Nanobody substitutions against phosphocarrier protein HPr

Target, phosphocarrier protein HPr: MATIKKELVVKNKQGLHARPAALFVQIANKFDSRITVKRDDEEVNGKSIMGILMLGAEKGSSIIIEADGEDANLAMSELERIIMSEEEL

Starting nanobody, numbered sequentially along the chain: QVQLVESGGGVVQPGRSLRLSCAASGSGYVLLEMGWYRQAPGKQRELVASIYIVTGGTNYADSVKGRFTISRDNSKNTMYLQMNSLKPEDTAVYYCYAFTAKGVGDVITEVYDYWGQGTQVTVSS

Here is the predicted structure of the unmutated complex.
Amino acid sequence: MATIKKELVVKNKQGLHARPAALFVQIANKFDSRITVKRDDEEVNGKSIMGILMLGAEKGSSIIIEADGEDANLAMSELERIIMSEEEL
Amino acid sequence: QVQLVESGGGVVQPGRSLRLSCAASGSGYVLLEMGWYRQAPGKQRELVASIYIVTGGTNYADSVKGRFTISRDNSKNTMYLQMNSLKPEDTAVYYCYAFTAKGVGDVITEVYDYWGQGTQVTVSS
């Protein structure tokens, strides 16, 4: 069991909207770990499409991802790739 | 399935305006983004403008900023592109685009891209 917490600056051109948001949620749901995403004072379930879209993190925004569970390290690695990707996914 | 129907294309003189419409229909989907792409002969299809459905945030190609405005009618699944100060280089086939998701509640299982058949816009003297 591990709790991984990481602060990232969104580099994806679209931010956490549309396709990057959908991909993030799809990947997060592949893992058993609890996934939480926070921007400023707002915290959402990282497995919820409406949560991620309502967070609306733009490119250049700072977010905190928390993964808690047995597969938390792998989950963080995959989710970070989406956030840090500068190309269309 | 989602169906996209464009309208509003035509032939106009430089400096004039046109308004494109795109109606989205169908069931069993969550609409995440809509937009307009264009393709001139011999060129690649390029993004013109898009709108995120949940937040209302918009994106524009640099070549159209300040001249084109994308909007959406909240009471209808209809998106509009107001094209002002048209130039010959705006001549292209304009395609309506939608990015959708399918799943159960907040869980997404599949994503899909949908394209309209296109509407011709010609700007010439």
């Amino acid at each position: 069991m591990a709790t991984i917490k990481k602060e990232l600056v969104v580099k994806n051109k679209q931010g956490l909207h549309a396709r990057p948001a959908a991909l993030f949620v799809q990947i997060a749901n592949k893992f058993d770990s609890r996934i939480t995403v926070k921007r400023d004072d707002e915290e959402v379930n990282g497995k919820s499409i409406m949560g991620i879209l309502m967070l609306g993190a733009e490119k250049g925004s700072s977010i905190i991802i928390e993964a808690d569970g047995e597969d938390a390290n792998l989950a963080m690695s995959e989710l970070e790739r989406i956030i840090m990707s500068e190309e269309e996914l | 399935q989602v169906q996209l129907v464009e309208s509003g294309g035509g032939v106009v003189q430089p400096g004039r305006s046109l308004r494109l419409s795109c109606a989205a229909s169908g069931s069993g989907y969550v609409l995440l983004e809509m937009g307009w792409y264009r393709q001139a002969p011999g060129k690649q299809r390029e993004l013109v403008a898009s709108i995120y459905i949940v937040t209302g945030g918009t994106n524009y190609a640099d070549s159209v900023k300040g001249r084109f405005t994308i909007s959406r009618d909240n009471s209808k699944n209809t998106m509009y592109l107001q094209m002002n100060s048209l130039k010959p280089e705006d001549t292209a086939v304009y395609y309506c685009y939608a990015f959708t998701a399918k799943g159960v509640g907040d869980v997404i299982t599949e994503v899909y891209d949908y394209w309209g058949q296109g509407t011709q816009v010609t700007v010439s003297s």

All structures and outcomes here were computed, with each verdict resting on a predicted interface and none on a laboratory measurement.

1. The first candidate, D113S, ranked worse than the starting design, which remained the reference. In the binder's CDR3, D113 had formed a salt bridge with target R19. Serine still hydrogen-bonded to that arginine but offered it no opposite charge, a likely reason for the decline. Binder Y97 also lost its hydrogen bond to R19, and D106 loosened its hold on target I49 and M50.

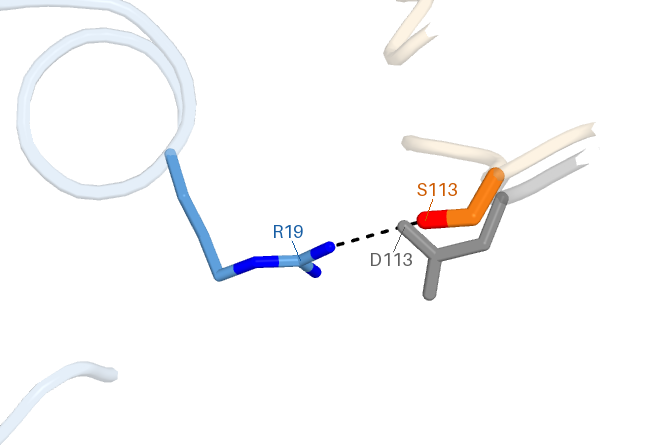
D113S beside target R19, with the old side chain in gray, the new one in orange and the target's residues in blue. These views use one predicted model apiece and draw its polar contacts as dashes; the discussion ignores those that don't recur across predictions.

2. With L32N in CDR1, computed binding went down sharply. The leucine had only grazed target A18, A22 and L53, yet the asparagine candidate could not be placed reliably on HPr. Such light contacts hardly explain so large a loss, although a polar amide may be unwelcome beside these nonpolar residues, or leucine may help to shape the binder's loops.

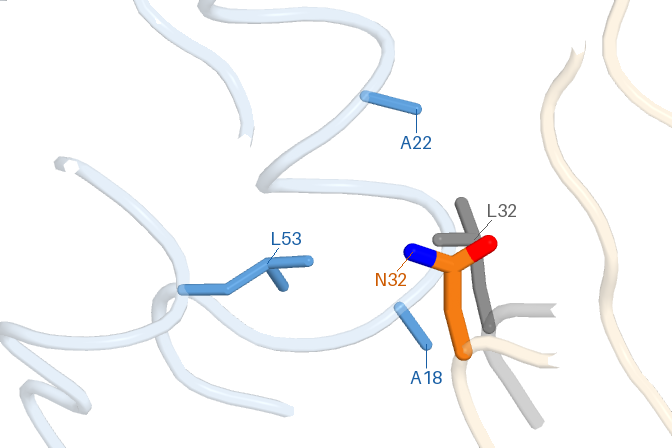
L32N with target A18, A22 and L53.

3. The pair L32D/I108D ranked far worse, and no dependable complex emerged. Binder I108, in CDR3, had rested against target A22, Q26 and I49, near the patch that L32 brushed. Both substitutions put a carboxylate, which is costly to strip of water, against a largely nonpolar surface. Since changing L32 alone had already been damaging, the part played by I108D could not be judged.

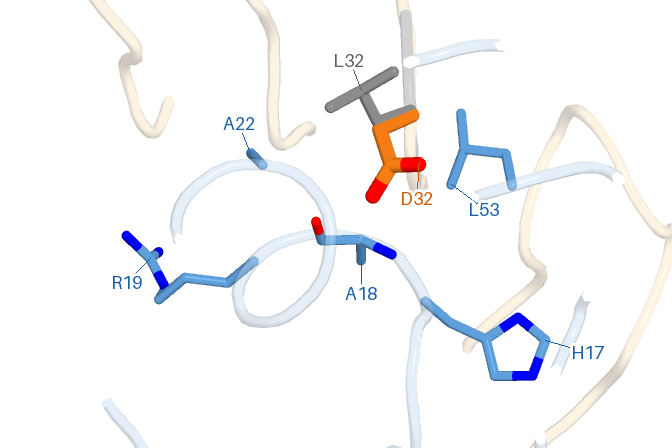
L32D, laid onto the earlier design's pose, with target H17, A18, R19, A22 and L53.

4. D113V made the modelled interaction much weaker and left the binder's placement uncertain. Valine can provide neither the aspartate's salt bridge to target R19 nor the hydrogen bond that serine had managed. The order of aspartate, then serine, then valine suggested that this arginine favors a charged partner, with a neutral polar one a partial substitute.

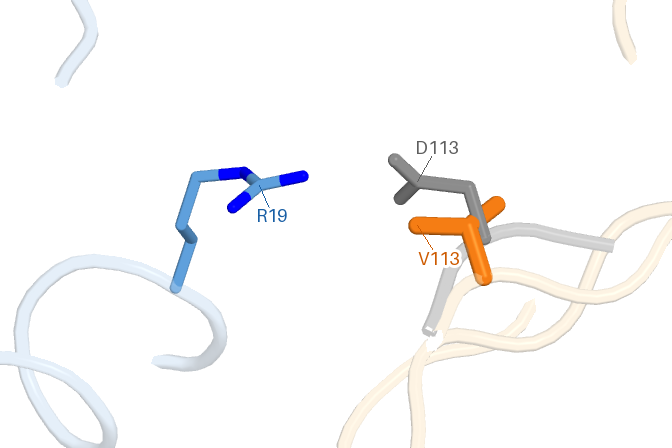
D113V next to target R19.

5. Predicted affinity fell with V54D in CDR2. The valine had lain against target M50 and L53, hydrophobic side chains on a helix. The aspartate candidate gave no trustworthy arrangement from which to read new contacts, but the probable problem was a charge on a surface with nothing to compensate it.

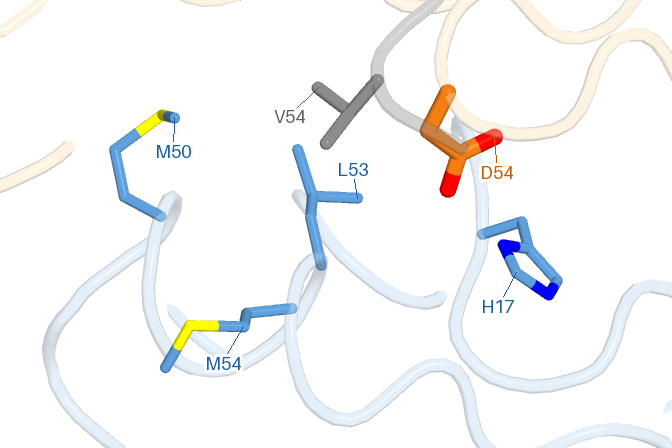
V54D with target H17, M50, L53 and M54.

6. Y97V/F99Y was predicted to diminish binding greatly, and the complex was too uncertain to interpret. In the reference's CDR3, Y97 had hydrogen-bonded to target R19, while the F99 ring covered A18, R19 and A22. The candidate removed a hydrogen-bonding group at one position and added a hydroxyl to a closely fitted ring at the other. Either could have been responsible.

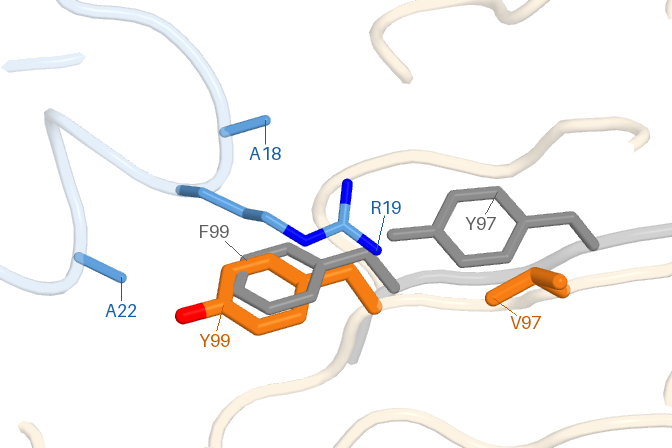
Y97V/F99Y with target A18, R19 and A22.

7. V111M in CDR3 ranked better and became the reference. Valine had made only marginal contact with target A22 and Q26, whereas the longer, flexible methionine settled against A22 and L23. Reaching this hydrophobic stretch of helix apparently outweighed the losses elsewhere: binder I108 slipped from A22, and D106 gave up its packing against I49 and its hydrogen bond to the M50 backbone.

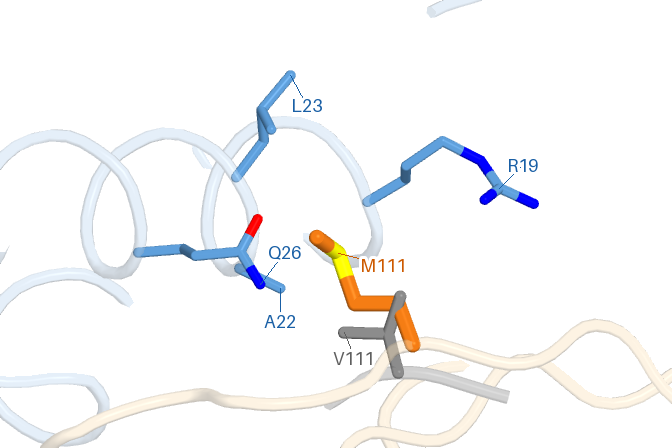
V111M with target R19, A22, L23 and Q26.

8. V107I left computed binding about the same, so the reference stayed as it was. Valine and isoleucine at this CDR3 position both just skimmed target N29, and the extra carbon found nothing more to cover. The hydrogen bond from binder Y97 to target R19 disappeared with no evident cost, hinting that it mattered little.

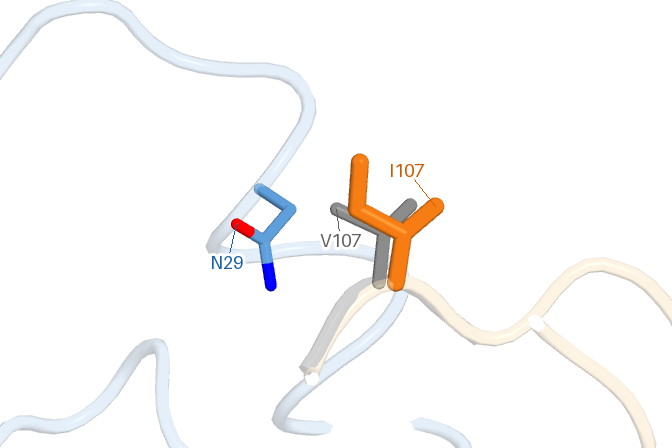
V107I near target N29.

9. F99Y, made alone on the reference carrying M111, ranked far worse. Phenylalanine's contacts with target A18, R19 and A22 gave way to a prediction with no settled binding position. A single added hydroxyl was therefore enough, perhaps because it lacked room or a hydrogen-bonding partner. It could also account for the outcome of candidate 6, leaving the effect of Y97V unknown.

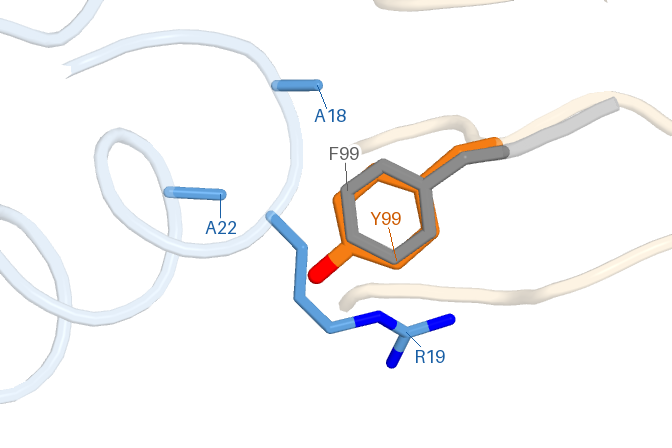
F99Y with target A18, R19 and A22.

10. Predicted affinity rose with G103L in CDR3, and this candidate became the reference, retaining M111. Glycine had made no consistent contact with HPr, while leucine leaned on target I49, plausibly burying more hydrophobic surface. Binder V54 also regained contact with M50, and I108 with A22. The gain came despite the loss of Y97's hydrogen bond to R19 and D106's packing against S48.

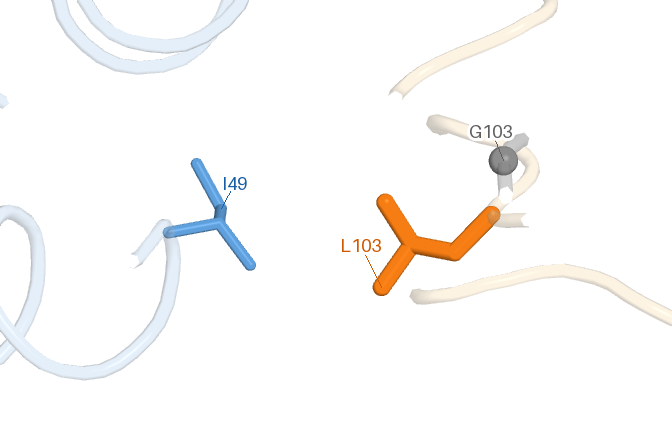
G103L beside target I49.

11. With Y29V in CDR1, the modelled interaction was essentially unchanged, and the substitution was not kept. Neither tyrosine nor valine engaged the target in any lasting way, which probably explains why a large change in size made so little difference. Nearby, binder L32 lost its contact with target A18 without an obvious penalty.

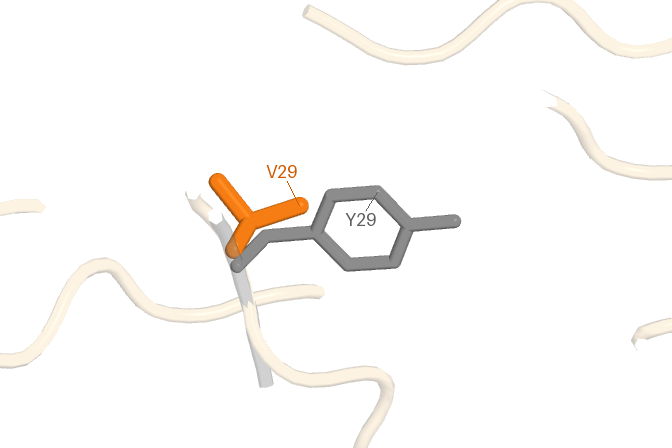
Y29V, with no target residue close enough to be drawn.

12. Computed binding went down steeply for F99V/L103F, which could not be positioned with any certainty. Valine is too short to cover target A18, R19 and A22 as the F99 ring had, and a rigid phenylalanine at 103 might crowd I49 where leucine had fitted. The known sensitivity of position 99 made F99V a suspect, but the two substitutions were not separated.

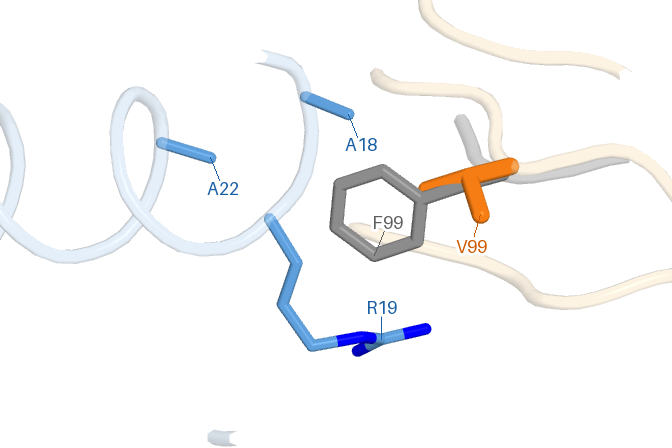
F99V with target A18, R19 and A22.

13. Y52T/F99Q also ranked far worse and yielded no credible complex. In CDR2, Y52 had lain against target loop residues H17 and A18, next to the surface under F99. The candidate exchanged both aromatic rings for smaller polar side chains, presumably stripping away much of the packing around A18. How much each contributed remained unresolved.

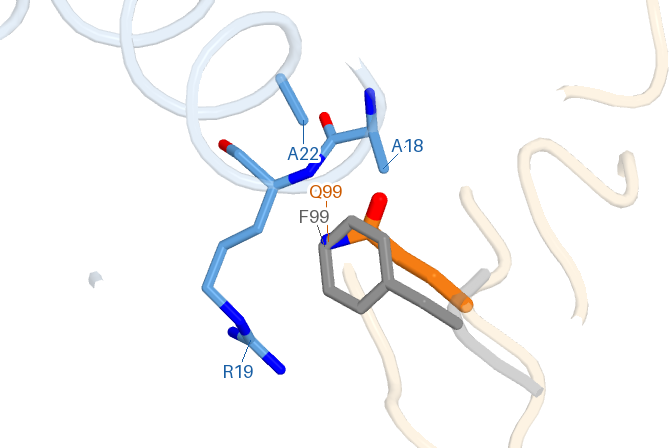
F99Q with target A18, R19 and A22.

14. F99Y, now made on the reference carrying both L103 and M111, again weakened the modelled interaction severely. As before, the ring's fit over target A18, R19 and A22 was replaced by an unreliable placement. The added leucine contact at I49 did not rescue tyrosine, supporting the inference that this site needs a ring without a polar tip.

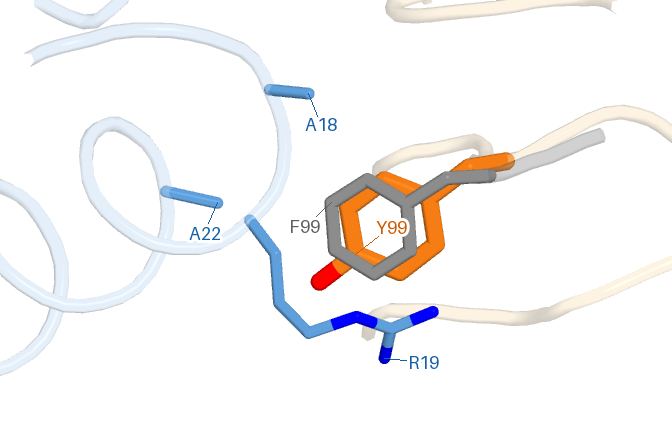
F99Y in the binder carrying L103 and M111, with target A18, R19 and A22.

15. I108L/M111I was predicted to diminish binding, although both positions stayed hydrophobic. Binder I108 had contacted target A22, V25 and I49, with a backbone hydrogen bond to Q26. Leucine kept A22 and I49 and lay against Q26, but lost V25 and that bond. At 111, methionine's firm contact with A22, L23 and Q26 became a light touch with the shorter, branched isoleucine. Binder L32 also left A18, and E33 lost a hydrogen bond to target Q14. Shape seemed to matter, though neither substitution could be singled out.

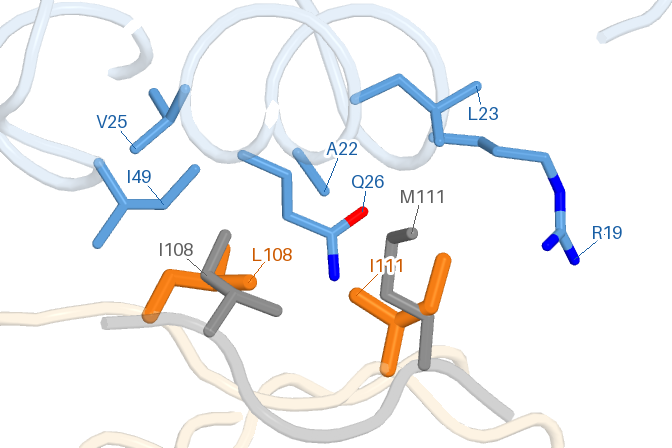
I108L/M111I with target R19, A22, L23, V25, Q26 and I49.

16. A101I/D106G in CDR3 ranked better and was carried forward as the reference. Alanine had stayed clear of the target, while isoleucine just reached A22 and I49. D106 had by now only brushed target N29 and K47, and glycine made no persistent contact. Binder L32 gained packing against L53, while I108 lost its backbone hydrogen bond to Q26. Extra nonpolar bulk or a freer loop may have helped, but the modest contact changes did not show which.

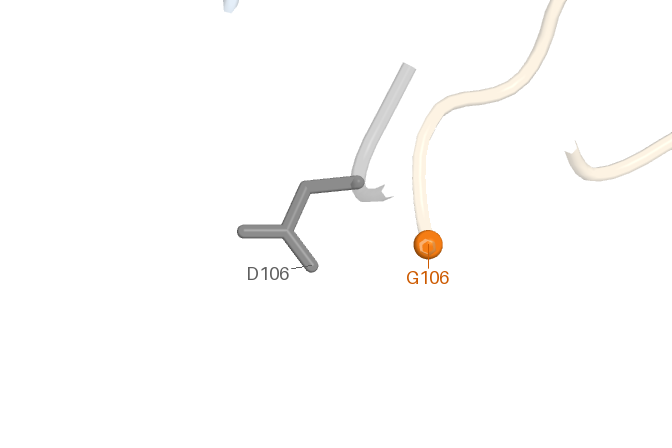
D106G, with no target residue close enough to be drawn.

17. Predicted affinity held about level with G105N, and the reference was retained. Neither glycine nor asparagine at this CDR3 position kept contact with HPr. The loop appeared to tolerate a polar side chain here, but the amide found no partner on the target.

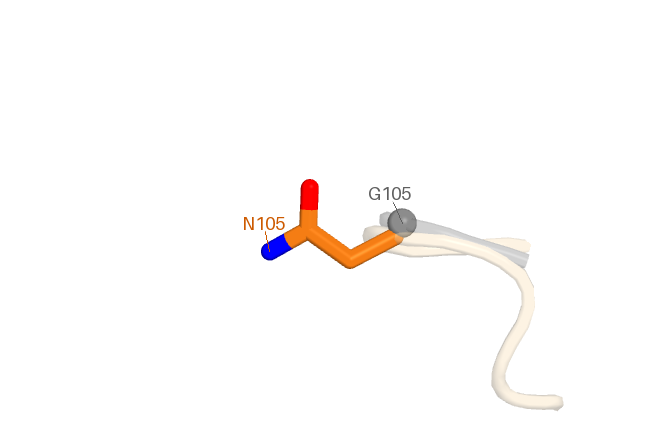
G105N, with no target residue close enough to be drawn.

The best design overall was candidate 16, carrying A101I/G103L/D106G/V111M. It ranked far better than the start, and its interface was predicted with confidence.

Final sequence: QVQLVESGGGVVQPGRSLRLSCAASGSGYVLLEMGWYRQAPGKQRELVASIYIVTGGTNYADSVKGRFTISRDNSKNTMYLQMNSLKPEDTAVYYCYAFTIKLVGGVITEMYDYWGQGTQVTVSS

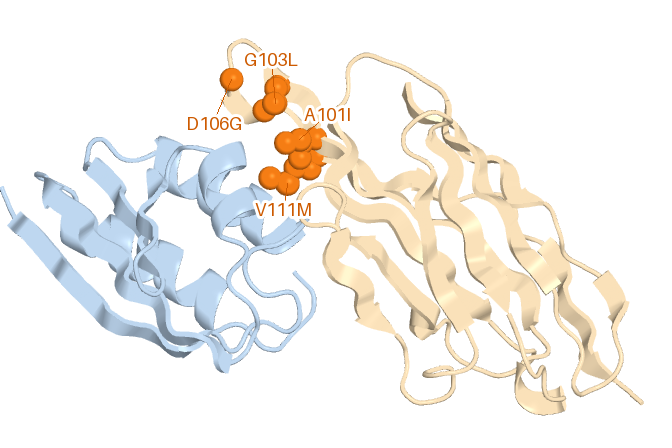
The whole final complex, with the target in pale blue, the binder in pale orange and the side chains that differ from the start as orange spheres.

Taken together, the predictions favored close hydrophobic coverage of HPr's helices, with an acidic partner for target R19. Binder D113 supplied that salt bridge and outperformed both serine and valine. Beside it, phenylalanine was favored at 99, over target A18, R19 and A22. Methionine at 111 reached A22, L23 and Q26, leucine at 103 covered I49, and isoleucine at 108 spanned A22, V25 and I49. Nonpolar side chains were also preferred at 32, against A18 and L53, and at 54, against M50, L53 and M54.

Along the target's loop, binder Y52 lay against H17 and A18, T55 touched H17, and E33 contacted A18 and hydrogen-bonded to Q14, though none of these was tested alone. I101 and G106 were supported only as a pair, and the substitutions tried at binder positions 29, 105 and 107 made little difference.

The predictions argued against removing the charge at 113, putting polar or charged groups at 32 or 54, and altering F99, even by a hydroxyl. They also cautioned against treating hydrophobic residues as interchangeable at 108 and 111, where the favored side chains appeared to have the length and shape to fit the helix.